The starting design was a nanobody of 120 residues, modelled against a DUF1127 domain-containing protein from Pseudoruegeria.

Target sequence: MAYINTAAHNEFAPLRRAAELLEGFKAKRELRRKYLELYNELDALSDRDLNDIGISRYNIADIARKHVYGA

Starting nanobody: EVQLVESGGGLVQPGGSLRLSCTTSTSLSSFNIVGWYRQAPGKQRELVASILNRGRTRYADSMKGRFTISRDNARNTVFLEMNNLTTEDTAVYYCNALLLDSWLILYEYWGQGTQVTVSS

Structure prediction before any mutation:
Amino acid sequence: MAYINTAAHNEFAPLRRAAELLEGFKAKRELRRKYLELYNELDALSDRDLNDIGISRYNIADIARKHVYGA
Amino acid sequence: EVQLVESGGGLVQPGGSLRLSCTTSTSLSSFNIVGWYRQAPGKQRELVASILNRGRTRYADSMKGRFTISRDNARNTVFLEMNNLTTEDTAVYYCNALLLDSWLILYEYWGQGTQVTVSS
């Protein structure tokens, strides 16, 4: 029983798949955190401030999404 | 290539003050927003203060009244003056700059960070 706890053995394929899903979840969570950080920074600006940097409030979601997710 | 270099961090006693500097390798006036974030161990990075190209400033609520952001375009430097520091201000402080081009593509730059430690 000792080597069922951590090994990448065929017998333990479900544990390896669970670990891969967890890493995928962490990566998605990190991207969402970065997106929300940028979105909230821009959204906290007044409409005057947004106009001064050349955007409207309607642009913010697209700008933040393209920056964090790449498209 | 754009680089942001922070300086001015260090060890300070509670109630003390520090002035952080962020020097940009390109013209500071080309960035739309420049600001400071901080990250304490085990916590998410949070906005401290930012300043727009036209000079308007923004502060996180918990820093209002204690921290002052300012800029010197001639020296390509943004400053964060921090007063009345407490141990809760202990963090790595990062300079951040945002540039939006005419097609609304955002470029974001980060410094390497400067450690601020408030301890008696």

The nanobody met a largely helical surface with all three CDR loops and part of its framework. Residues are numbered sequentially along each chain, without an antibody numbering scheme. In CDR1, Asn32 rested against target Ile53. In CDR2, Leu52 lay against target Asp49, Arg54 formed a salt bridge with target Asp52, and Arg56 paired with both aspartates despite the nearby target Arg48.

CDR3 covered a hydrophobic patch, with Leu100 against target Ile55 and Ile63, and Leu106 against target Leu38, Ile63 and His67. That histidine also took part in hydrogen bonds with the binder's Glu108 and Leu106 backbone. From the framework, Tyr37 contacted target Glu37 and hydrogen-bonded to target Glu41, while Arg45 paired with target Glu37 and, like Gln44, lay near target Arg33.

All structures and outcomes described here were computational predictions, and none was measured in a laboratory. Each step was compared with its parent, the best design up to that point.

## Step 1: N53S

N53S, in CDR2, left the modelled interface essentially unchanged. Neither asparagine nor serine made lasting contact with the target, so exchanging these small polar residues presumably mattered little. The starting design remained the parent.

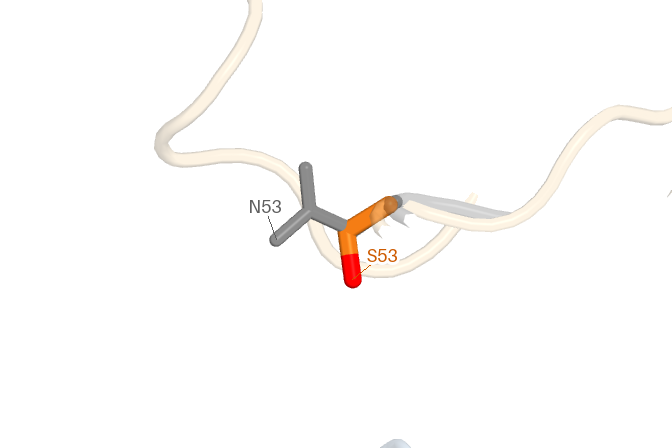
N53S is shown with the old side chain in gray and the new in orange; target residues, blue in these close-ups, are too distant to appear here. Dashes in these pictures mark polar contacts in a single prediction; the discussion ignores those that don't recur across predictions.

## Step 2: L106H

With L106H in CDR3, the modelled interface deteriorated sharply. Leucine had nestled among target Leu38, Ile63 and His67, whereas the histidine variant could not be placed reliably on the target. A polar ring was probably a poor substitute in this mostly hydrophobic site.

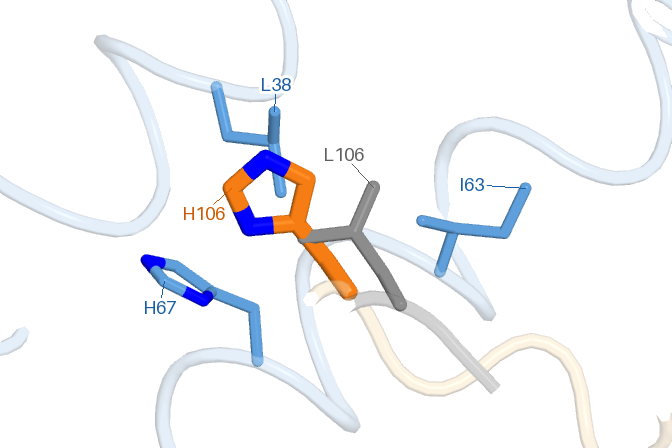
L106H is shown with target Leu38, Ile63 and His67.

## Step 3: R54Y

The CDR2 substitution R54Y made no appreciable difference to the modelled interface. Tyrosine kept the contact with target Asp52 but gave up the salt bridge, and binder Leu52 gained contact with target Ile53. The charge pair therefore seemed dispensable, although the parent was retained.

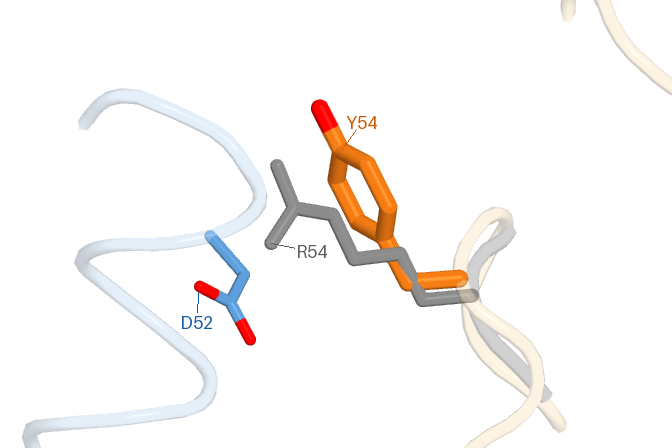
R54Y is shown with target Asp52.

## Step 4: L52W/L106N

The modelled interface deteriorated when L52W and L106N were combined. Tryptophan extended the binder's reach from target Asp49 to Asp52 and Ile53, but asparagine only grazed target His67, losing the leucine's hydrophobic contacts and backbone hydrogen bond.

The nanobody also shifted. Binder Asn32 and Asn53 gained hydrogen bonds to the target backbone, and binder Ile33 met target Ile53, while the framework lost its hydrogen bond to target Glu41 and salt bridge to target Glu37. The losses apparently outweighed the gains, though neither substitution could be blamed individually.

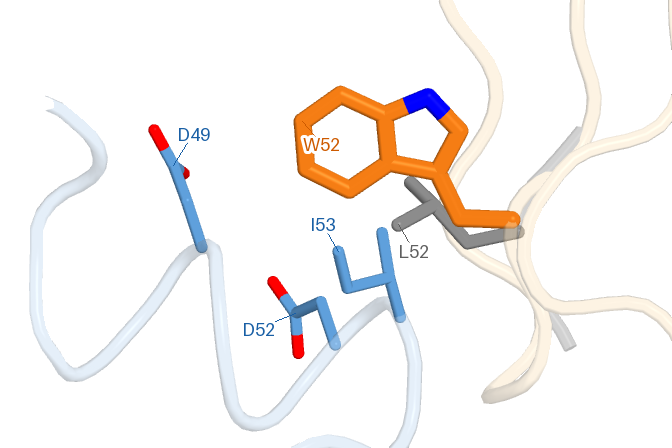
L52W is shown with target Asp49, Asp52 and Ile53, with the old binder laid onto the new pose.

## Step 5: L106F

L106F caused the modelled interface to deteriorate. The leucine's fit against target Leu38, Ile63 and His67 gave way to an uncertain binding arrangement. Since phenylalanine is also hydrophobic, the site appeared to select for size and shape too, favoring a branched chain over a larger, flat ring.

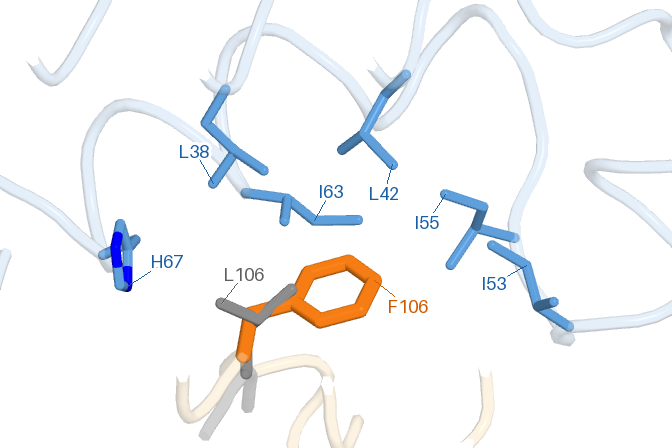
L106F is shown with target Leu38, Leu42, Ile53, Ile55, Ile63 and His67.

## Step 6: N32Y

A large deterioration of the modelled interface followed N32Y in CDR1. Asparagine had lain against target Ile53, but with tyrosine the prediction settled on no dependable orientation. The long aromatic side chain may have been too bulky for the space.

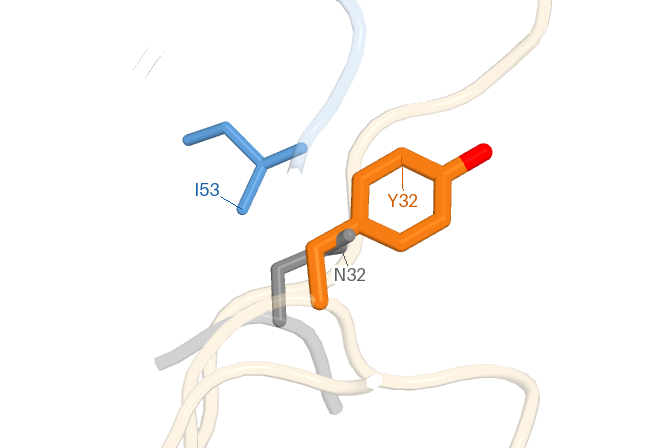
N32Y is shown with target Ile53.

## Step 7: L100V/L104F

The CDR3 pair L100V/L104F left the modelled interface about level with the parent's. The shorter Val100 lost target Ile63 and only brushed Ile55, while Phe104 covered both, which Leu104 had scarcely reached. Binder Ile33 also met target Ile53. One position plausibly compensated for the other, and the pair was not kept.

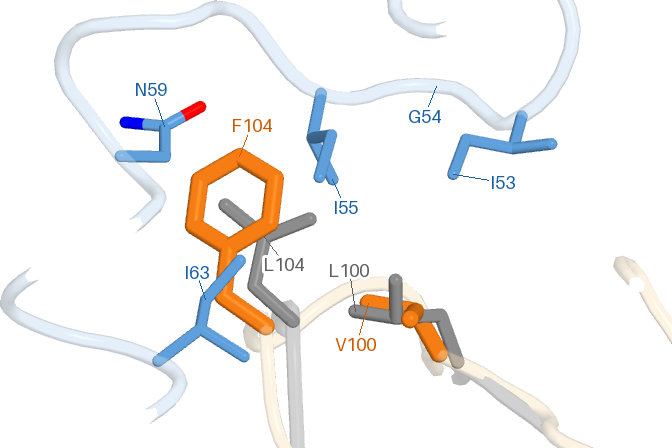
L100V and L104F are shown with target Ile53, Gly54, Ile55, Asn59 and Ile63.

## Step 8: L100F/L106N

Under L100F/L106N, the modelled interface deteriorated severely. Both leucines had covered the hydrophobic patch around target Ile63, and no credible complex emerged without them. Crowding at binder position 100 or polarity at 106 could have been responsible, but their effects were not separated.

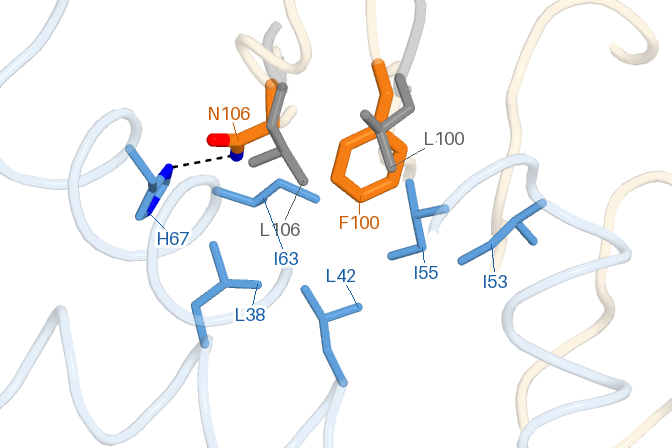
L100F and L106N are shown with target Leu38, Leu42, Ile53, Ile55, Ile63 and His67.

## Step 9: L106E

L106E brought a steep deterioration in the modelled interface, and the nanobody's placement became unreliable. Replacing the leucine beside target Leu38 and Ile63 with a carboxylate would remove hydrophobic contact and partly bury a charge, a cost that the nearby target Lys66 apparently could not offset.

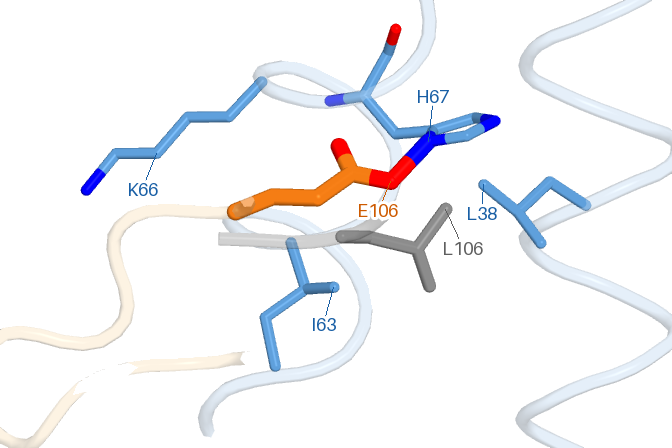
L106E is shown with target Leu38, Ile63, Lys66 and His67.

## Step 10: L52T/L106F

The modelled interface deteriorated greatly with L52T/L106F. The original leucines had touched target Asp49 and the patch around target Leu38, respectively, and the variant had no well-defined position. The decline exceeded that with L106F alone, suggesting that threonine added a cost.

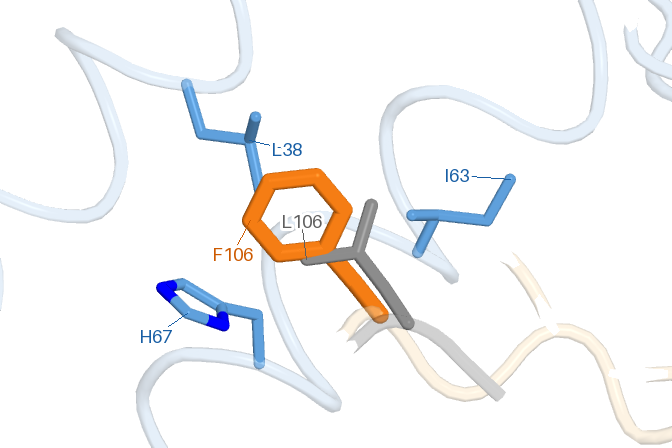
L106F is shown with target Leu38, Ile63 and His67.

## Step 11: L52T

On its own, L52T made the modelled interface deteriorate, though less than the preceding pair had. The binding arrangement was again unresolved. Although leucine's steady partner had been the acidic target Asp49, target Leu45 and Ile53 lay nearby, and the shorter, more polar threonine probably filled this space less well.

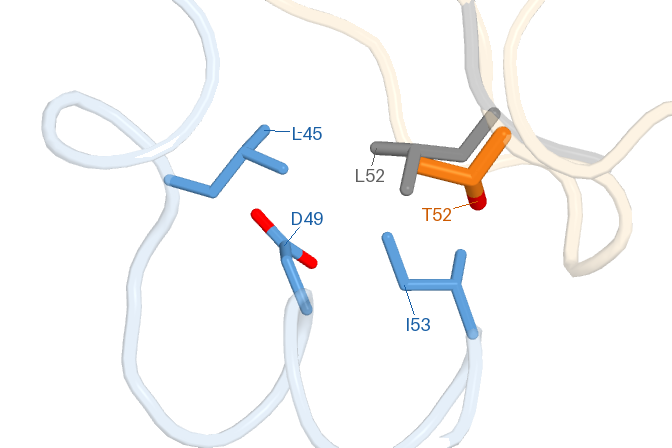
L52T is shown with target Leu45, Asp49 and Ile53.

## Step 12: L100D

After L100D, the modelled interface deteriorated drastically, leaving no trustworthy placement. Leucine had covered target Ile55 and Ile63, neither of which offers a side-chain partner for a carboxylate. Valine had been tolerated here alongside Phe104, so charge was a likelier problem than shortening alone.

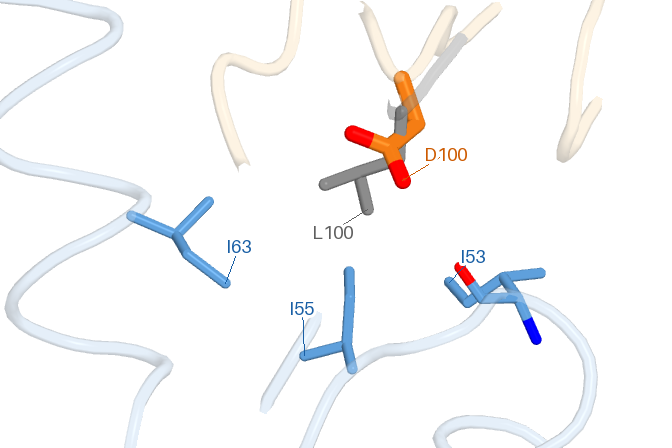
L100D is shown with target Ile53, Ile55 and Ile63.

## Step 13: R54N

R54N improved the modelled interface. A hydrogen bond from asparagine to target Asp52 replaced the arginine's salt bridge. Because tyrosine had brought no gain, removing the charge seemed insufficient as an explanation; a compact hydrogen-bond donor may simply have fitted better, with binder Arg56 still supplying a positive charge. Elsewhere, binder Glu108 came close to the like-charged target Glu37. This variant became the parent.

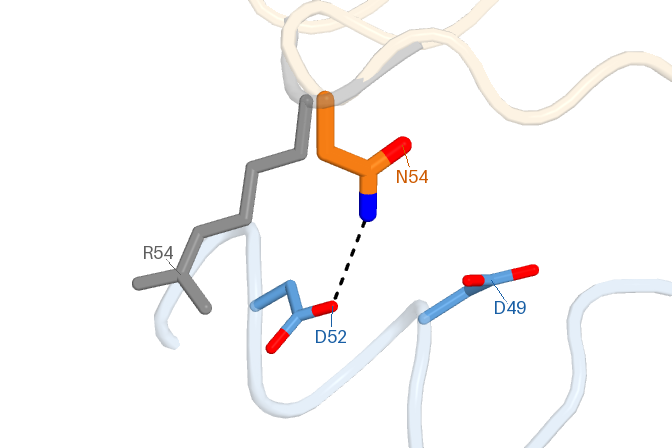
R54N is shown with target Asp49 and Asp52.

## Step 14: S50D/N96D

Introducing S50D in CDR2 and N96D in CDR3 made the modelled interface deteriorate sharply. Both original residues had sat just within reach of target Glu41, and the variant could not be positioned with confidence. Repulsion between that glutamate and the new aspartates was a likely cause, though their individual shares were unknown.

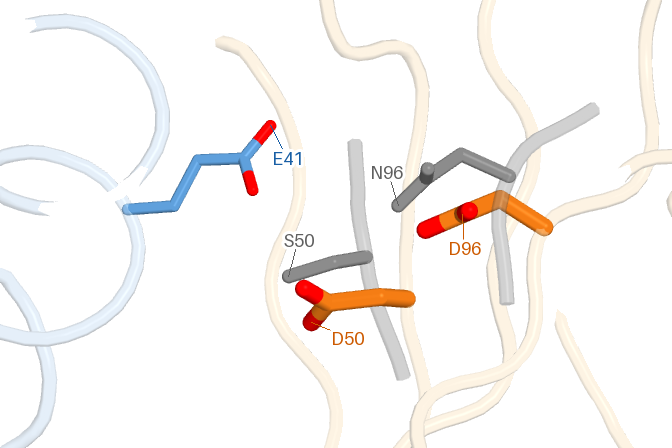
S50D and N96D are shown with target Glu41.

## Step 15: L52A/L106F

L52A/L106F produced a major deterioration of the modelled interface, with no convincing complex. In this parent, binder Leu52 lay against target Leu45 as well as Asp49, and alanine would be too short to fill that space. Phenylalanine at binder position 106 had already been unfavorable alone, so the alanine's contribution remained uncertain.

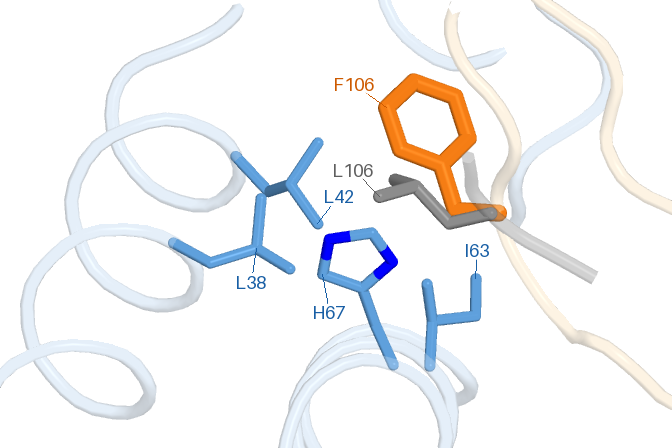
L106F is shown with target Leu38, Leu42, Ile63 and His67.

## Step 16: S50H/L106K

With S50H/L106K, the modelled interface deteriorated heavily and the nanobody's orientation was left in doubt. Lysine put a charge where leucine had met target Leu38, Ile63 and His67, while histidine added bulk near target Glu41. Earlier results at binder position 106 made lysine a plausible cause, without clearing the histidine.

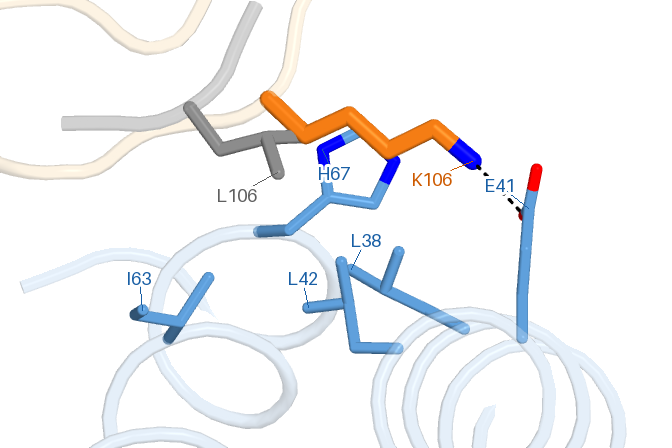
L106K is shown with target Leu38, Glu41, Leu42, Ile63 and His67.

## Step 17: N32I/E108Q

The modelled interface improved with N32I/E108Q. Isoleucine kept the CDR1 contact with target Ile53, giving it a hydrophobic partner without the bulk of tyrosine. In CDR3, glutamine preserved the hydrogen bond to target His67 while removing the negative charge near target Glu37.

Binder Ile33 and Leu52 also closed onto target Ile53, and binder Asn54 gained a hydrogen bond to target Asp49, although binder Leu100 lost touch with target Ile63. Either substitution, or both, could have supplied the benefit, and they were carried forward together.

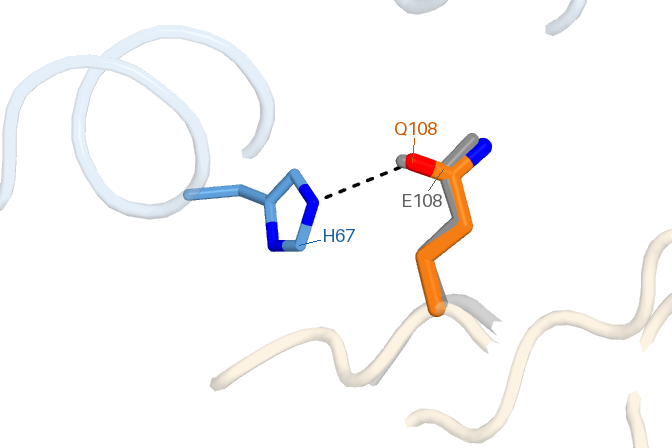
E108Q is shown with target His67.

## Step 18: I33L/L104V

I33L in CDR1 and L104V in CDR3 together left the modelled interface much as it was. Binder residue 33 moved from target Ile53 to Leu45, Val104 made firmer contact with target Ile63, and binder Trp110 reached target Glu37. Meanwhile, binder Leu52 lost target Ile53, and binder Asn54 lost its hydrogen bond to target Asp49. These changes seemed to cancel, and the parent stood.

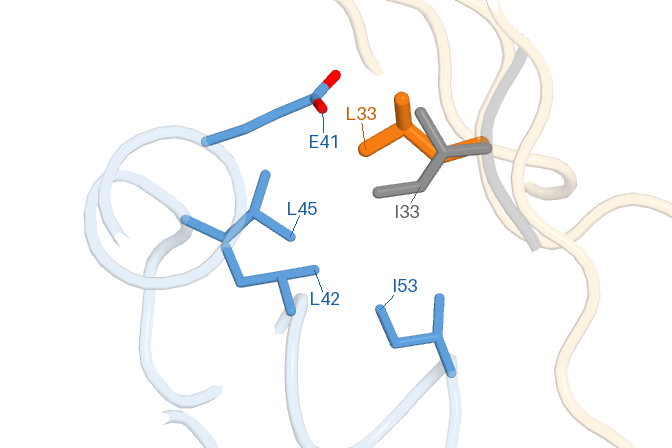
I33L is shown with target Glu41, Leu42, Leu45 and Ile53.

## Step 19: N53Y

N53Y led the modelled interface to deteriorate. Where asparagine had only skimmed target Asp52 and Ile53, tyrosine pressed against both and hydrogen-bonded to the Asp52 backbone. However, binder Ile33 and Leu52 lost their contacts with target Ile53. As the smaller serine had been harmless in the starting design, the ring may have displaced more useful contacts than it made.

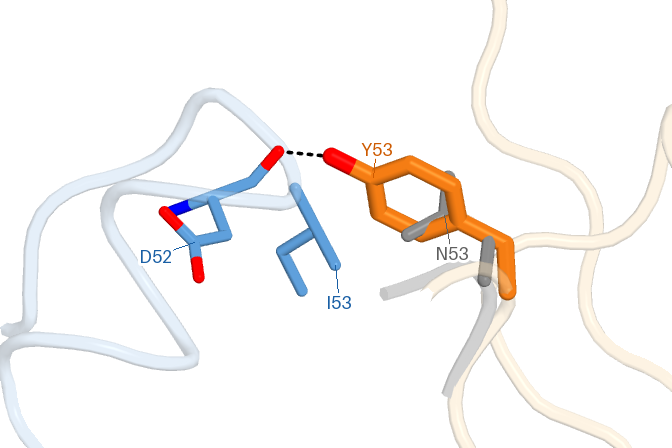
N53Y is shown with target Asp52 and Ile53.

## The resulting design

The best design came from step 17 and carried N32I/R54N/E108Q. Its modelled interface was greatly improved over the starting one, although the prediction was only moderately confident.

Final nanobody: EVQLVESGGGLVQPGGSLRLSCTTSTSLSSFIIVGWYRQAPGKQRELVASILNNGRTRYADSMKGRFTISRDNARNTVFLEMNNLTTEDTAVYYCNALLLDSWLILYQYWGQGTQVTVSS

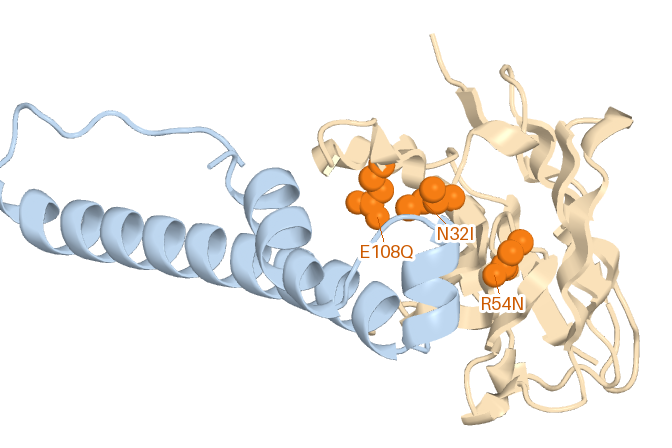
The final complex is shown with the target in pale blue, the binder in pale orange and the side chains that differ from the start as orange spheres.

## What the predictions favored

The predictions favored aliphatic side chains over the target's hydrophobic surfaces. Binder Leu106, against target Leu38, Ile63 and His67, had the strongest support, since every variant that replaced it deteriorated. Binder Leu98 and Leu100 extended this coverage to either side, meeting target Leu38 and Ile55, respectively. Around target Ile53, the best arrangement combined binder Ile32, Ile33 and Leu52, the last also reaching target Leu45.

At the acidic sites, the predictions favored asparagine at binder position 54, hydrogen-bonding to target Asp49 and Asp52 beside the salt bridges of binder Arg56. Neutral Gln108 suited target His67, although it was tested only together with Ile32. Binder Tyr37 and Arg45 engaged the target's glutamates, and binder Arg58 lay against target Ala44 and Leu45, but these positions were never varied.

The changes to avoid were charged, polar or aromatic residues at binder position 106, aspartate at 100, short side chains at 52, tyrosine at 32 or 53, and paired aspartates facing target Glu41. Added bulk and new contacts were predicted to be poor bargains when they disturbed the existing hydrophobic fit.